User: The target is a bacterial DUF3873 domain-containing protein: MTVNGVTTTKTPGQEQYEKFIRKIGGKTKTYFSYDYRDLDGELFSCVKPTLEACRAARDAWSKAKEVQK
The starting design is a 78-residue minibinder: MEDEVVERIKSNGRAYAIGYAASVKAAGKTPDDDDIIRMWEEIEGLVDRAMPDVPDRDLKHKYTKIFFFSFLDKFEKL

The two are predicted to dock like this:
Amino acid sequence: MTVNGVTTTKTPGQEQYEKFIRKIGGKTKTYFSYDYRDLDGELFSCVKPTLEACRAARDAWSKAKEVQK
Amino acid sequence: MEDEVVERIKSNGRAYAIGYAASVKAAGKTPDDDDIIRMWEEIEGLVDRAMPDVPDRDLKHKYTKIFFFSFLDKFEKL
């Protein structure tokens, strides 16, 4: 990944993600770099092996913020 | 300049990879998915503490990604 390829969404309610592949311990591993701009403008970000896991983490994060209100 | 900051971050990410690779080799372990997931979170914290003068959260996030991917790029070659 180059500096020019490092971006994120500015749009509330929008996700942006990139699948990436690395060789770790002699094995090819796949991950997602996941960004989500919440409706309040806060940025959520994580790295997980699947997009499903990223979205689950986003939902947990958003729920935790609502509880704190 | 921003280019100088970005190059410093890349260099630090590669240095972090060298230390981590030595640590896992000494332990006789291969990182699993949970280790990679945890590494992202650790690097988020590291960049946040190392760059307190960067007030823009999106810029700090960009720097975190640069560090993390520079770390991974170096680590996979070790």
């Amino acid at each position: 990944m180059t500096v020019n390829g490092v971006t994120t969404t500015k749009t509330p309610g929008q996700e942006q993600y990139e699948k990436f592949i690395r060789k770790i311990g002699g094995k090819t591993k796949t991950y997602f770099s996941y960004d989500y701009r919440d409706l309040d403008g806060e940025l959520f970000s994580c790295v997980k092996p699947t997009l499903e896991a990223c979205r689950a983490a986003r939902d947990a994060w958003s729920k935790a913020k609502e509880v704190q209100k | 300049m921003e280019d100088e900051v970005v190059e410093r971050i890349k260099s630090n990410g590669r240095a972090y990879a060298i230390g981590y690779a030595a640590s896992v080799k000494a332990a006789g372990k291969t990182p699993d998915d949970d280790d990679i997931i945890r590494m992202w979170e650790e690097i988020e914290g590291l960049v946040d503490r190392a760059m307190p003068d960067v007030p823009d959260r999106d810029l700090k996030h960009k720097y975190t990604k640069i560090f993390f991917f520079s770390f991974l790029d170096k680590f996979e070659k070790l």
Where does it sit?

Expert: Mainly its second and third helices lie across the target's strands and neighboring loops, a surface mixing hydrophobic side chains with charged ones. All structures and binding changes here are computed, not measured. The best design so far serves as the baseline, beginning with this one.

User: In the binder, Asp58 pairs with target Lys10 and Arg37, Lys62 touches target Val6, Phe69 target Met1, Phe20 and Ser33, and Phe75 target Ile24. What do Asp58Ser, Lys62Gln, Phe69Met and Phe75Trp do to affinity?

Expert: They lower predicted affinity. The pose shifts, Ser58 trades both salt bridges for contact with target Leu43, and Met69 keeps only target Phe20. Those losses may outweigh Gln62 also reaching that leucine.

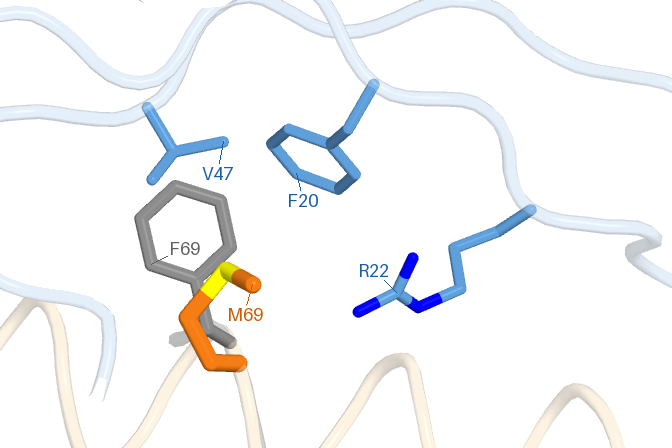
Phe69Met near target Phe20, Arg22 and Val47, with the old binder laid onto the new pose, the old side chain gray, the new orange and the target blue. Here and below, any dashes link polar atoms that lie close in one sampled model; only those that persist from model to model count as bonds in the text.

User: Ile37 rests on target Lys48 and Pro49, Lys62 on target Val6, and Ile66 on target Val3; Arg57 has no steady partner. Would Ile37Leu, Arg57Trp, Lys62Glu and Ile66Val make binding worse or better?

Expert: Worse, by prediction. Leu37 adds target Tyr31 and Val47, but Trp57 finds nothing, Glu62 moves to target Val3, and Val66 only grazes the target. Loosened packing along the third helix may be responsible.

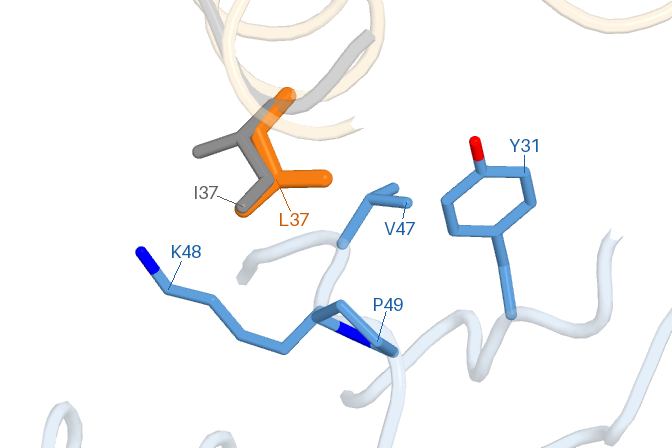
Ile37Leu beside target Tyr31, Val47, Lys48 and Pro49.

User: Trp40 lies on target Cys46 and Val47. His61 touches target Thr8 and Leu43 and hydrogen-bonds to target Asp35. Would a variant with Ile37Val, Trp40Phe, Arg57Gln and His61Asn bind less well?

Expert: No, it is predicted to bind better and becomes the baseline. Gln57 hydrogen-bonds to the backbone of target Gly41 and Leu43, and Asn61 to target Ser45. Phe40 also reaches that serine, while Val37 keeps only target Lys48. The amides plausibly suit the strand's exposed polar groups, though no replacement is tested alone.

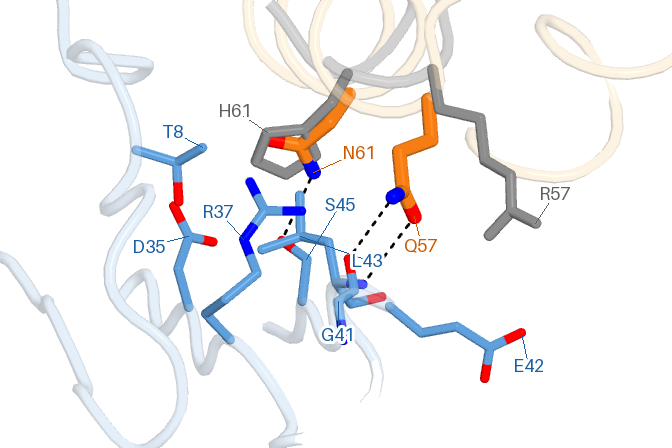
His61Asn and Arg57Gln near target Asp35, Gly41, Leu43 and Ser45.

User: Besides Gln57's backbone bonds, Phe68 covers target Phe20 and Val47, Leu72 meets target Phe20 and Arg22, and Asp73 pairs with that arginine. How do Gln57Leu, Phe68Leu, Leu72Phe and Asp73Asn affect affinity?

Expert: Predicted affinity falls sharply. Phe72 keeps its partners, but Leu57 cannot make side-chain hydrogen bonds, Leu68 only brushes target Val47, and Asn73 reduces a salt bridge to a hydrogen bond. Several anchors seem to weaken together.

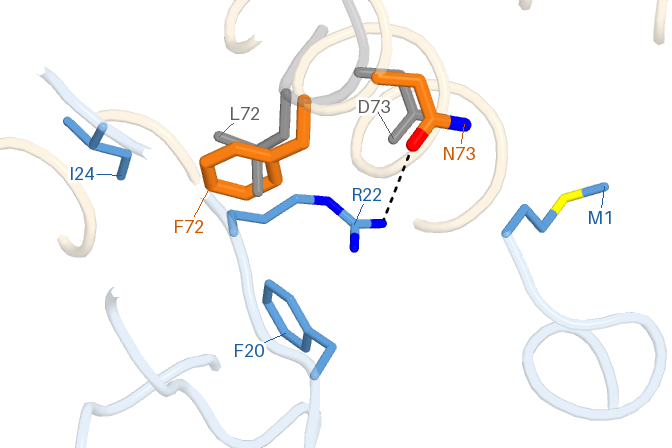
Leu72Phe and Asp73Asn near target Phe20 and Arg22.

User: Asp33 pairs with target Lys29 and hydrogen-bonds to target Tyr31; Glu44 grazes target Ser45, which Asn61 bonds to. Are Asp33Asn, Glu44Ser, Gln57Ile and Asn61His harmful or helpful?

Expert: Harmful, in the model. His61 bonds to both target Asp35 and Ser45, but Asn33 loses the salt bridge, and Ser44 and Ile57 lack steady partners. The missing charge and backbone bonds probably outweigh histidine's gains.

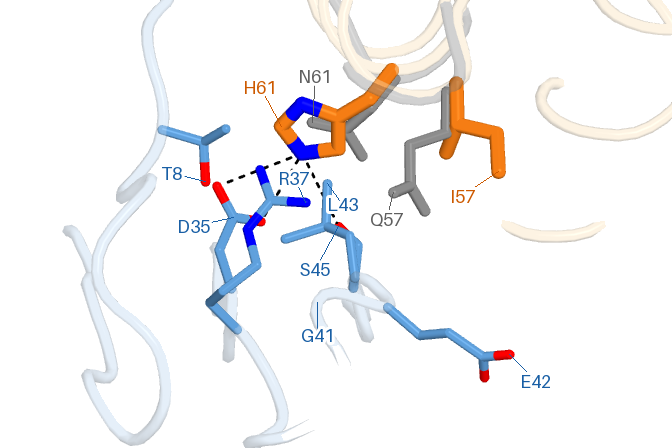
Asn61His and Gln57Ile near target Asp35, Gly41, Leu43 and Ser45.

User: Ile36 sits on target Ile24 and Tyr31, Asp58 has its two salt bridges, Phe69 touches target Phe20, and Phe75 skims target Ile24. Would Ile36Leu, Asp58Asn, Phe69Lys and Phe75His weaken binding?

Expert: Yes, greatly, by prediction. His75 meets target Ile24 as Leu36 leaves it. Asn58 replaces the bridges with a hydrogen bond to target Arg37, and Lys69 brings charge against target Phe20. Both could be costly.

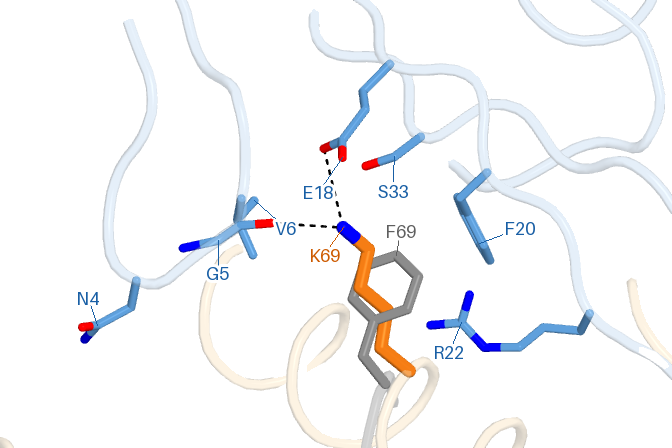
Phe69Lys near target Glu18, Phe20 and Arg22.

User: Asp33 and Ile36 share target Tyr31, Gln57 holds the target backbone, and Phe68 spans target Phe20 and Val47. What happens to affinity with Asp33Glu, Ile36Ala, Gln57Tyr and Phe68Leu?

Expert: It is expected to drop steeply. Glu33 hardly reaches target Lys29 or Tyr31, suggesting that length matters as well as charge. Ala36 loses target Ile24, Tyr57 merely rests on target Leu43, and Leu68 again falls short of target Phe20.

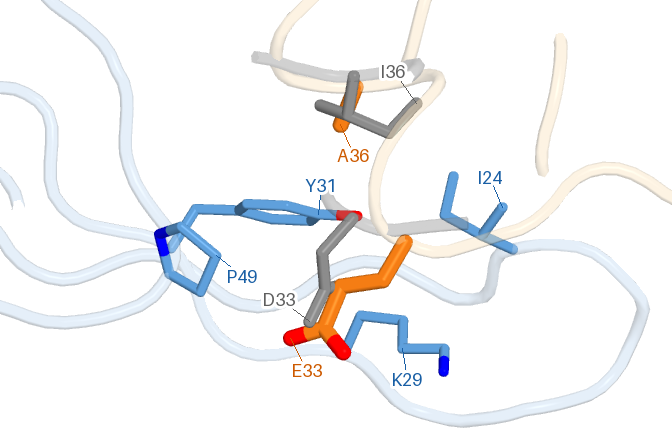
Asp33Glu and Ile36Ala near target Ile24, Lys29, Tyr31 and Pro49.

User: The binder's Val6, Tyr16, Pro55 and Leu59 have no steady target contacts in the baseline. Would Val6Ile, Tyr16Met, Pro55Lys and Leu59Ile make it worse or better?

Expert: Better, by prediction, and all four carry forward into the baseline. Ile6 just brushes target Asn4 and the others have no steady partner, so contacts don't explain the gain.

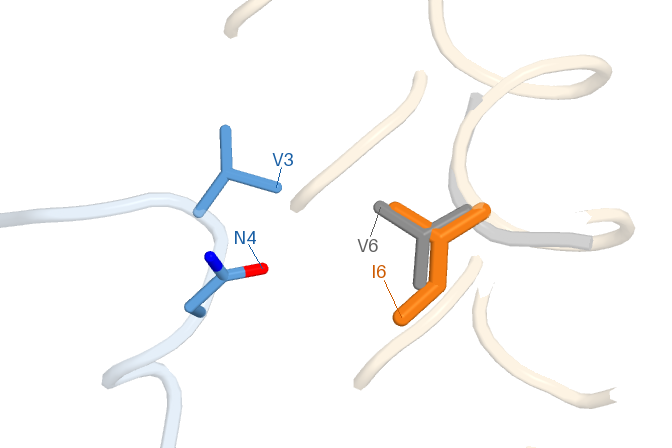
Val6Ile near target Val3 and Asn4.

User: Thr30 skims target Ile24 and Gly25, Pro31 rests on target Ile24, Phe40 on target Ser45, Cys46 and Val47, and Lys62 on target Val6. Would Thr30Ile, Pro31Ala, Phe40Trp and Lys62Arg bind less well?

Expert: No, about as well in the model, so the baseline stays. Trp40 covers the same three residues, suggesting either ring fits. Ile30 settles on target Gly25, while Ala31 and Arg62 make lighter contact.

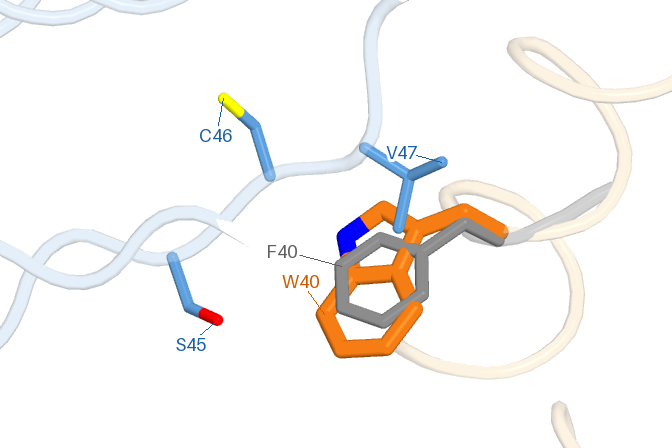
Phe40Trp against target Ser45, Cys46 and Val47.

User: Asp58 bridges target Lys10 and Arg37, Asn61 bonds to target Ser45, Leu72 meets target Phe20 and Arg22, and Glu76 bonds to target Lys23's backbone. What do Asp58Val, Asn61Thr, Leu72Met and Glu76Arg do to affinity?

Expert: They lower it greatly in the prediction. Val58 and Thr61 offer only packing, Met72 loses target Phe20, and Arg76 sits near target Arg22. Repulsion probably compounds the lost polar bonds.

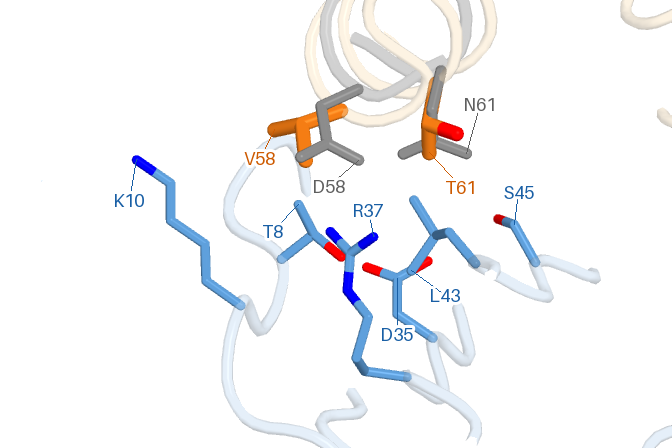
Asp58Val and Asn61Thr near target Lys10, Arg37, Leu43 and Ser45.

User: Ile66 touches target Val3, Phe68 target Phe20 and Val47, and Asp73 target Arg22, while Phe75 skims target Ile24. Would Ile66Ala, Phe68Val, Asp73Tyr and Phe75Lys hurt or help?

Expert: They are predicted to hurt badly. Ala66, Val68 and Tyr73 all lose steady contact, and Lys75 approaches target Arg22. That arginine now faces a positive charge without its acidic partner, which is likely unfavorable.

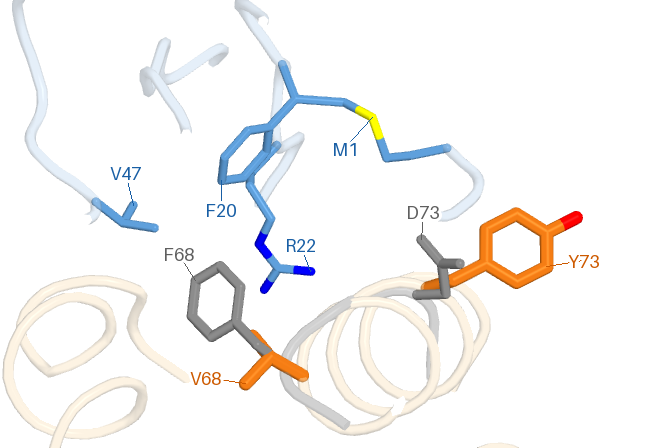
Phe68Val and Asp73Tyr near target Phe20, Arg22 and Val47.

User: Phe40 and Phe68 flank target Val47, Asp58 holds its two basic partners, and Lys62 touches target Val6. Would a variant with Phe40Leu, Asp58Asn, Lys62Glu and Phe68Val bind less well?

Expert: Yes, far less well, by prediction. Leu40 leaves target Ser45 and Cys46 for Tyr31, Val68 loses target Phe20, Asn58 forfeits the bridges, and Glu62 turns to target Met1. The smaller side chains probably cover the sheet poorly.

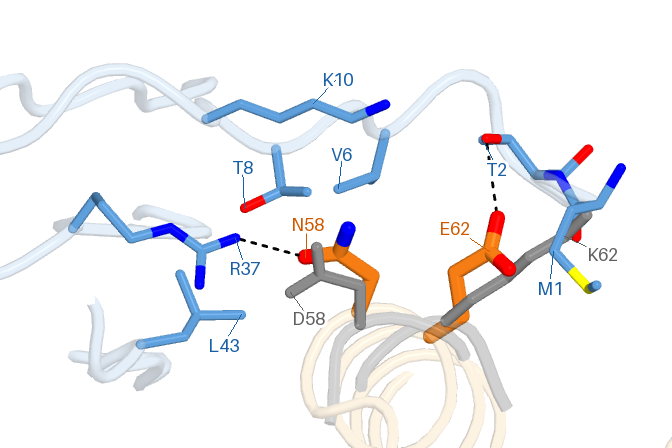
Asp58Asn and Lys62Glu near target Met1, Val6, Lys10 and Arg37.

User: Ile36 lies on target Ile24 and Tyr31, Glu41 grazes target Lys48, Asn61 bonds to target Ser45, and Phe68 covers target Phe20 and Val47. How does affinity respond to Ile36Glu, Glu41Asn, Asn61Asp and Phe68Tyr?

Expert: Computed affinity drops sharply. Glu36 pairs with target Lys29 and Asn41 bonds to target Lys48, but the pose shifts. Asp61 loses the hydrogen bond, Tyr68 loses target Phe20, and binder Asp33 releases target Tyr31. The new bonds apparently cannot compensate.

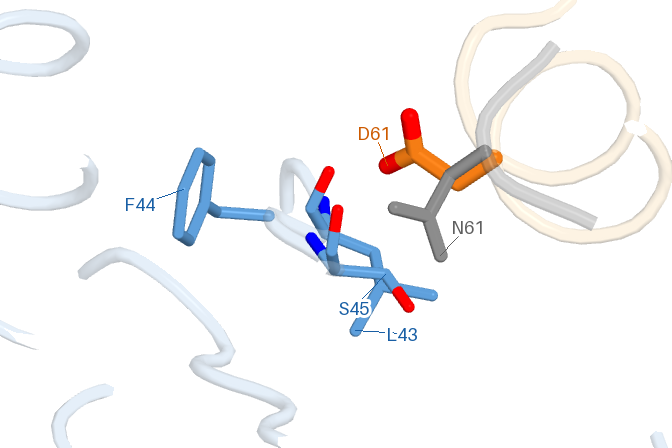
Asn61Asp near target Leu43, Phe44 and Ser45, with the old binder laid onto the new pose.

User: Ile6 brushes target Asn4, Phe40 covers target Ser45 through Val47, Gln57 grips the target backbone, and Asp73 pairs with target Arg22. Is binding worse or better with Ile6Trp, Phe40Ile, Gln57His and Asp73Glu?

Expert: Much worse, in the model. Trp6 finds no partner, Ile40 keeps only target Val47, His57 loses the backbone bonds, and Glu73 scarcely reaches the arginine. Keeping polarity or charge seems insufficient without the geometry.

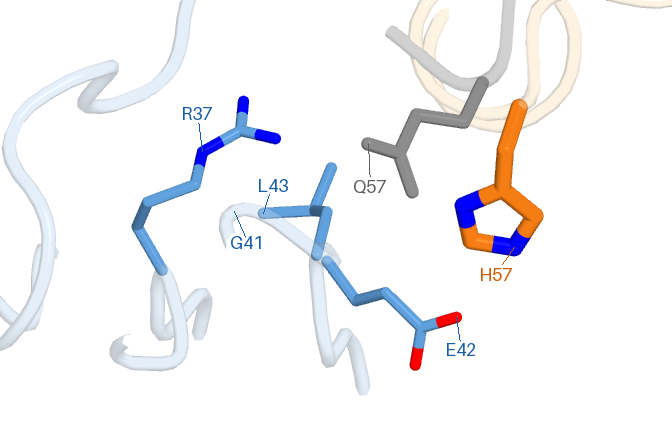
Gln57His near target Gly41, Glu42 and Leu43.

User: Glu41 and Glu44 graze target Lys48 and Ser45, near Phe40's patch, and Asp73 bridges to target Arg22. Would Phe40Met, Glu41Ser, Glu44Gln and Asp73Phe weaken binding?

Expert: Yes, the predicted loss is large. Gln44 bonds to target Ser45's backbone and binder Glu76 takes over the bridge, but Met40 keeps only target Val47 and binder Phe68 loses target Phe20. Thinner hydrophobic packing may be the cause.

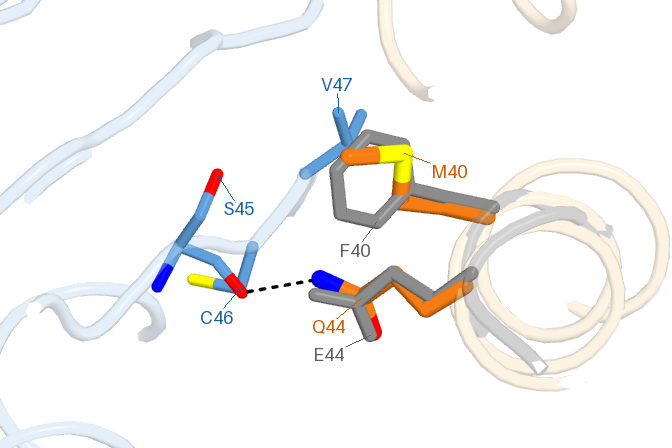
Phe40Met and Glu44Gln beside target Ser45, Cys46 and Val47.

User: Val37 touches target Lys48, Phe40 target Ser45 through Val47, Lys62 target Val6, and Glu76 target Lys23's backbone. What do Val37Leu, Phe40Tyr, Lys62His and Glu76Asp do to affinity?

Expert: They cut predicted affinity substantially. Leu37 spreads further, Tyr40 bonds to target Ser45, His62 bonds to target Gly5, and Asp76 pairs with target Arg22. Yet the pose shifts, pulling binder Pro31 off target Ile24 and binder Ile36 off target Tyr31, perhaps to accommodate the added bulk.

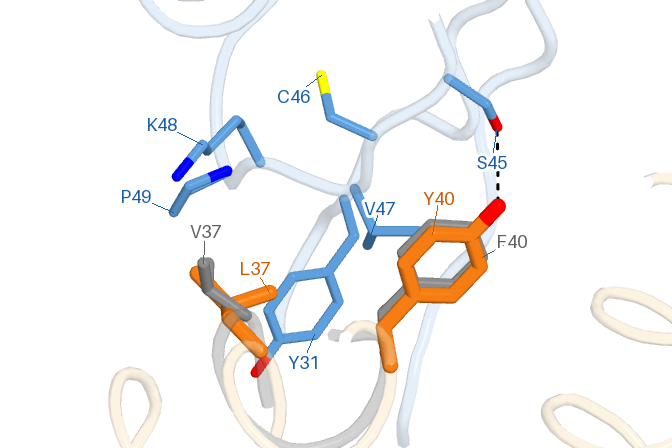
Phe40Tyr and Val37Leu near target Tyr31, Ser45, Val47 and Pro49.

User: Asp33 bonds to target Lys29 and Tyr31, Ile66 touches target Val3, Phe68 covers target Phe20 and Val47, and Phe75 skims target Ile24. Would Asp33Ile, Ile66Tyr, Phe68Arg and Phe75Met make things worse or better?

Expert: Worse, by prediction. Ile33 keeps packing but loses its polar bonds, and Arg68 only grazes the strand. Tyr66 reaching target Met1 and Val6, and Met75 settling on target Ile24, may soften the loss.

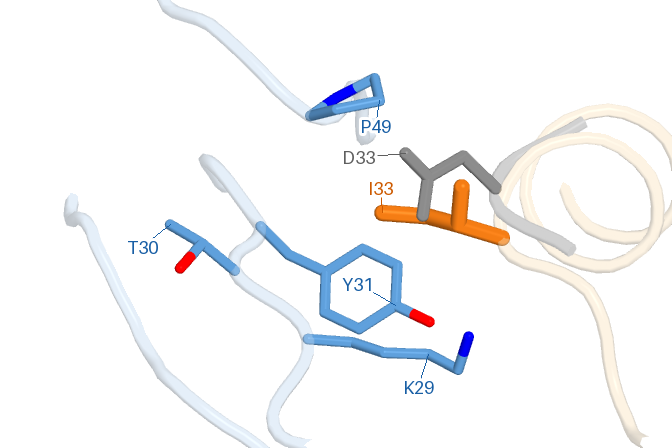
Asp33Ile beside target Lys29, Tyr31 and Pro49.

User: Ile6 and Asp32 brush target Asn4 and Lys29, Asp58 bridges target Lys10 and Arg37, and Lys62 touches target Val6. Would Ile6Leu, Asp32Glu, Asp58Leu and Lys62Glu bind less well?

Expert: Yes, much less well in the model. Leu6 and Glu32 lack steady partners, Glu62 moves to target Val3, and Leu58 touches only target Thr8. Losing both salt bridges is a likely contributor.

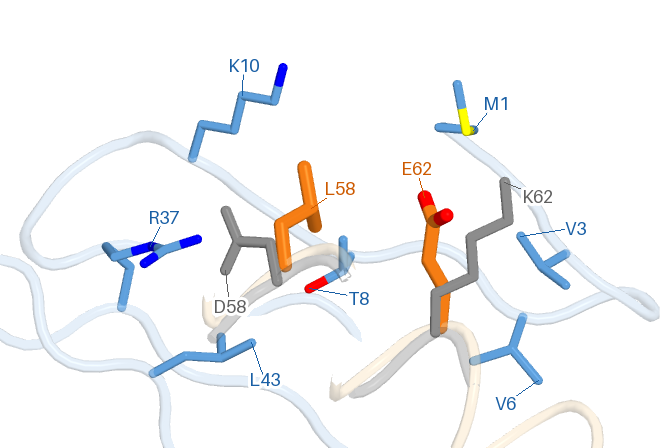
Asp58Leu and Lys62Glu near target Val3, Thr8, Lys10 and Arg37.

User: Gln57 bonds to target Gly41 and Leu43, Phe69 and Leu72 share target Phe20, and Phe75 skims target Ile24. What do Gln57Ala, Phe69Asn, Leu72Asn and Phe75Met do to affinity?

Expert: They lower predicted affinity sharply. Ala57, Asn69 and Met75 make no steady contact, Asn72 keeps only target Arg22, and binder Asp73 loses its bridge. Small polar side chains probably cover target Phe20 poorly.

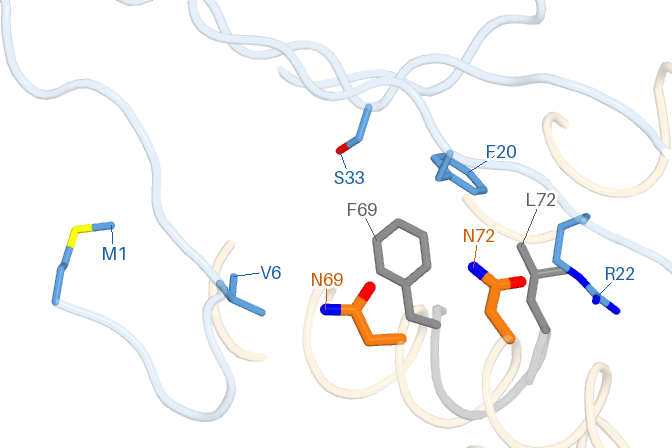
Phe69Asn and Leu72Asn near target Met1, Phe20 and Arg22.

User: Which design comes out best, and what does this target want?

Expert: The best is the baseline from round eight: MEDEVIERIKSNGRAMAIGYAASVKAAGKTPDDDDIVRMFEEIEGLVDRAMPDVKDQDIKNKYTKIFFFSFLDKFEKL

It carries Ile37Val, Trp40Phe, Arg57Gln and His61Asn, plus Val6Ile, Tyr16Met, Pro55Lys and Leu59Ile. It is predicted to bind better than the start, with a confidently modelled interface.

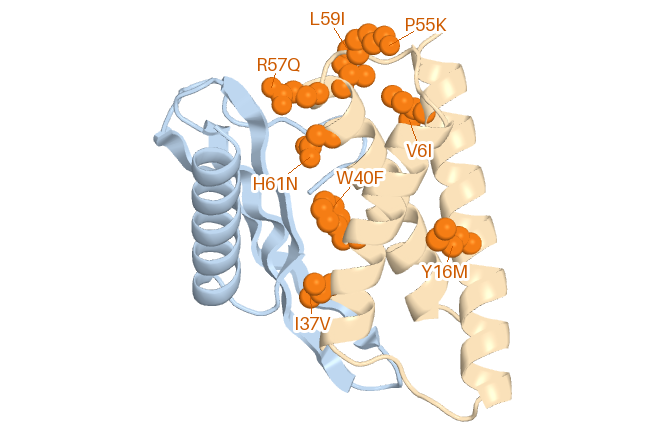
The final complex, with the target pale blue, the binder pale orange and side chains differing from the start as orange spheres.

Because replacements come in groups, individual preferences are inferences. The predictions favor a hydrophobic center: binder Phe68, Phe69 and Leu72 around target Phe20, phenylalanine or tryptophan at binder position 40 over target Ser45 through Val47, and binder Ile36 on target Ile24 and Tyr31.

Around it, they favor short acids at binder positions 33, 58 and 73, facing target Lys29, the Lys10 and Arg37 pair, and Arg22, respectively. They also favor amides, with binder Gln57 on the backbone of target Gly41 and Leu43, and binder Asn61 on target Ser45.

They disfavor shrinking the aromatic side chains, neutralizing or lengthening those aspartates, placing positive charge near target Arg22, and adding contacts at the price of shifting the pose.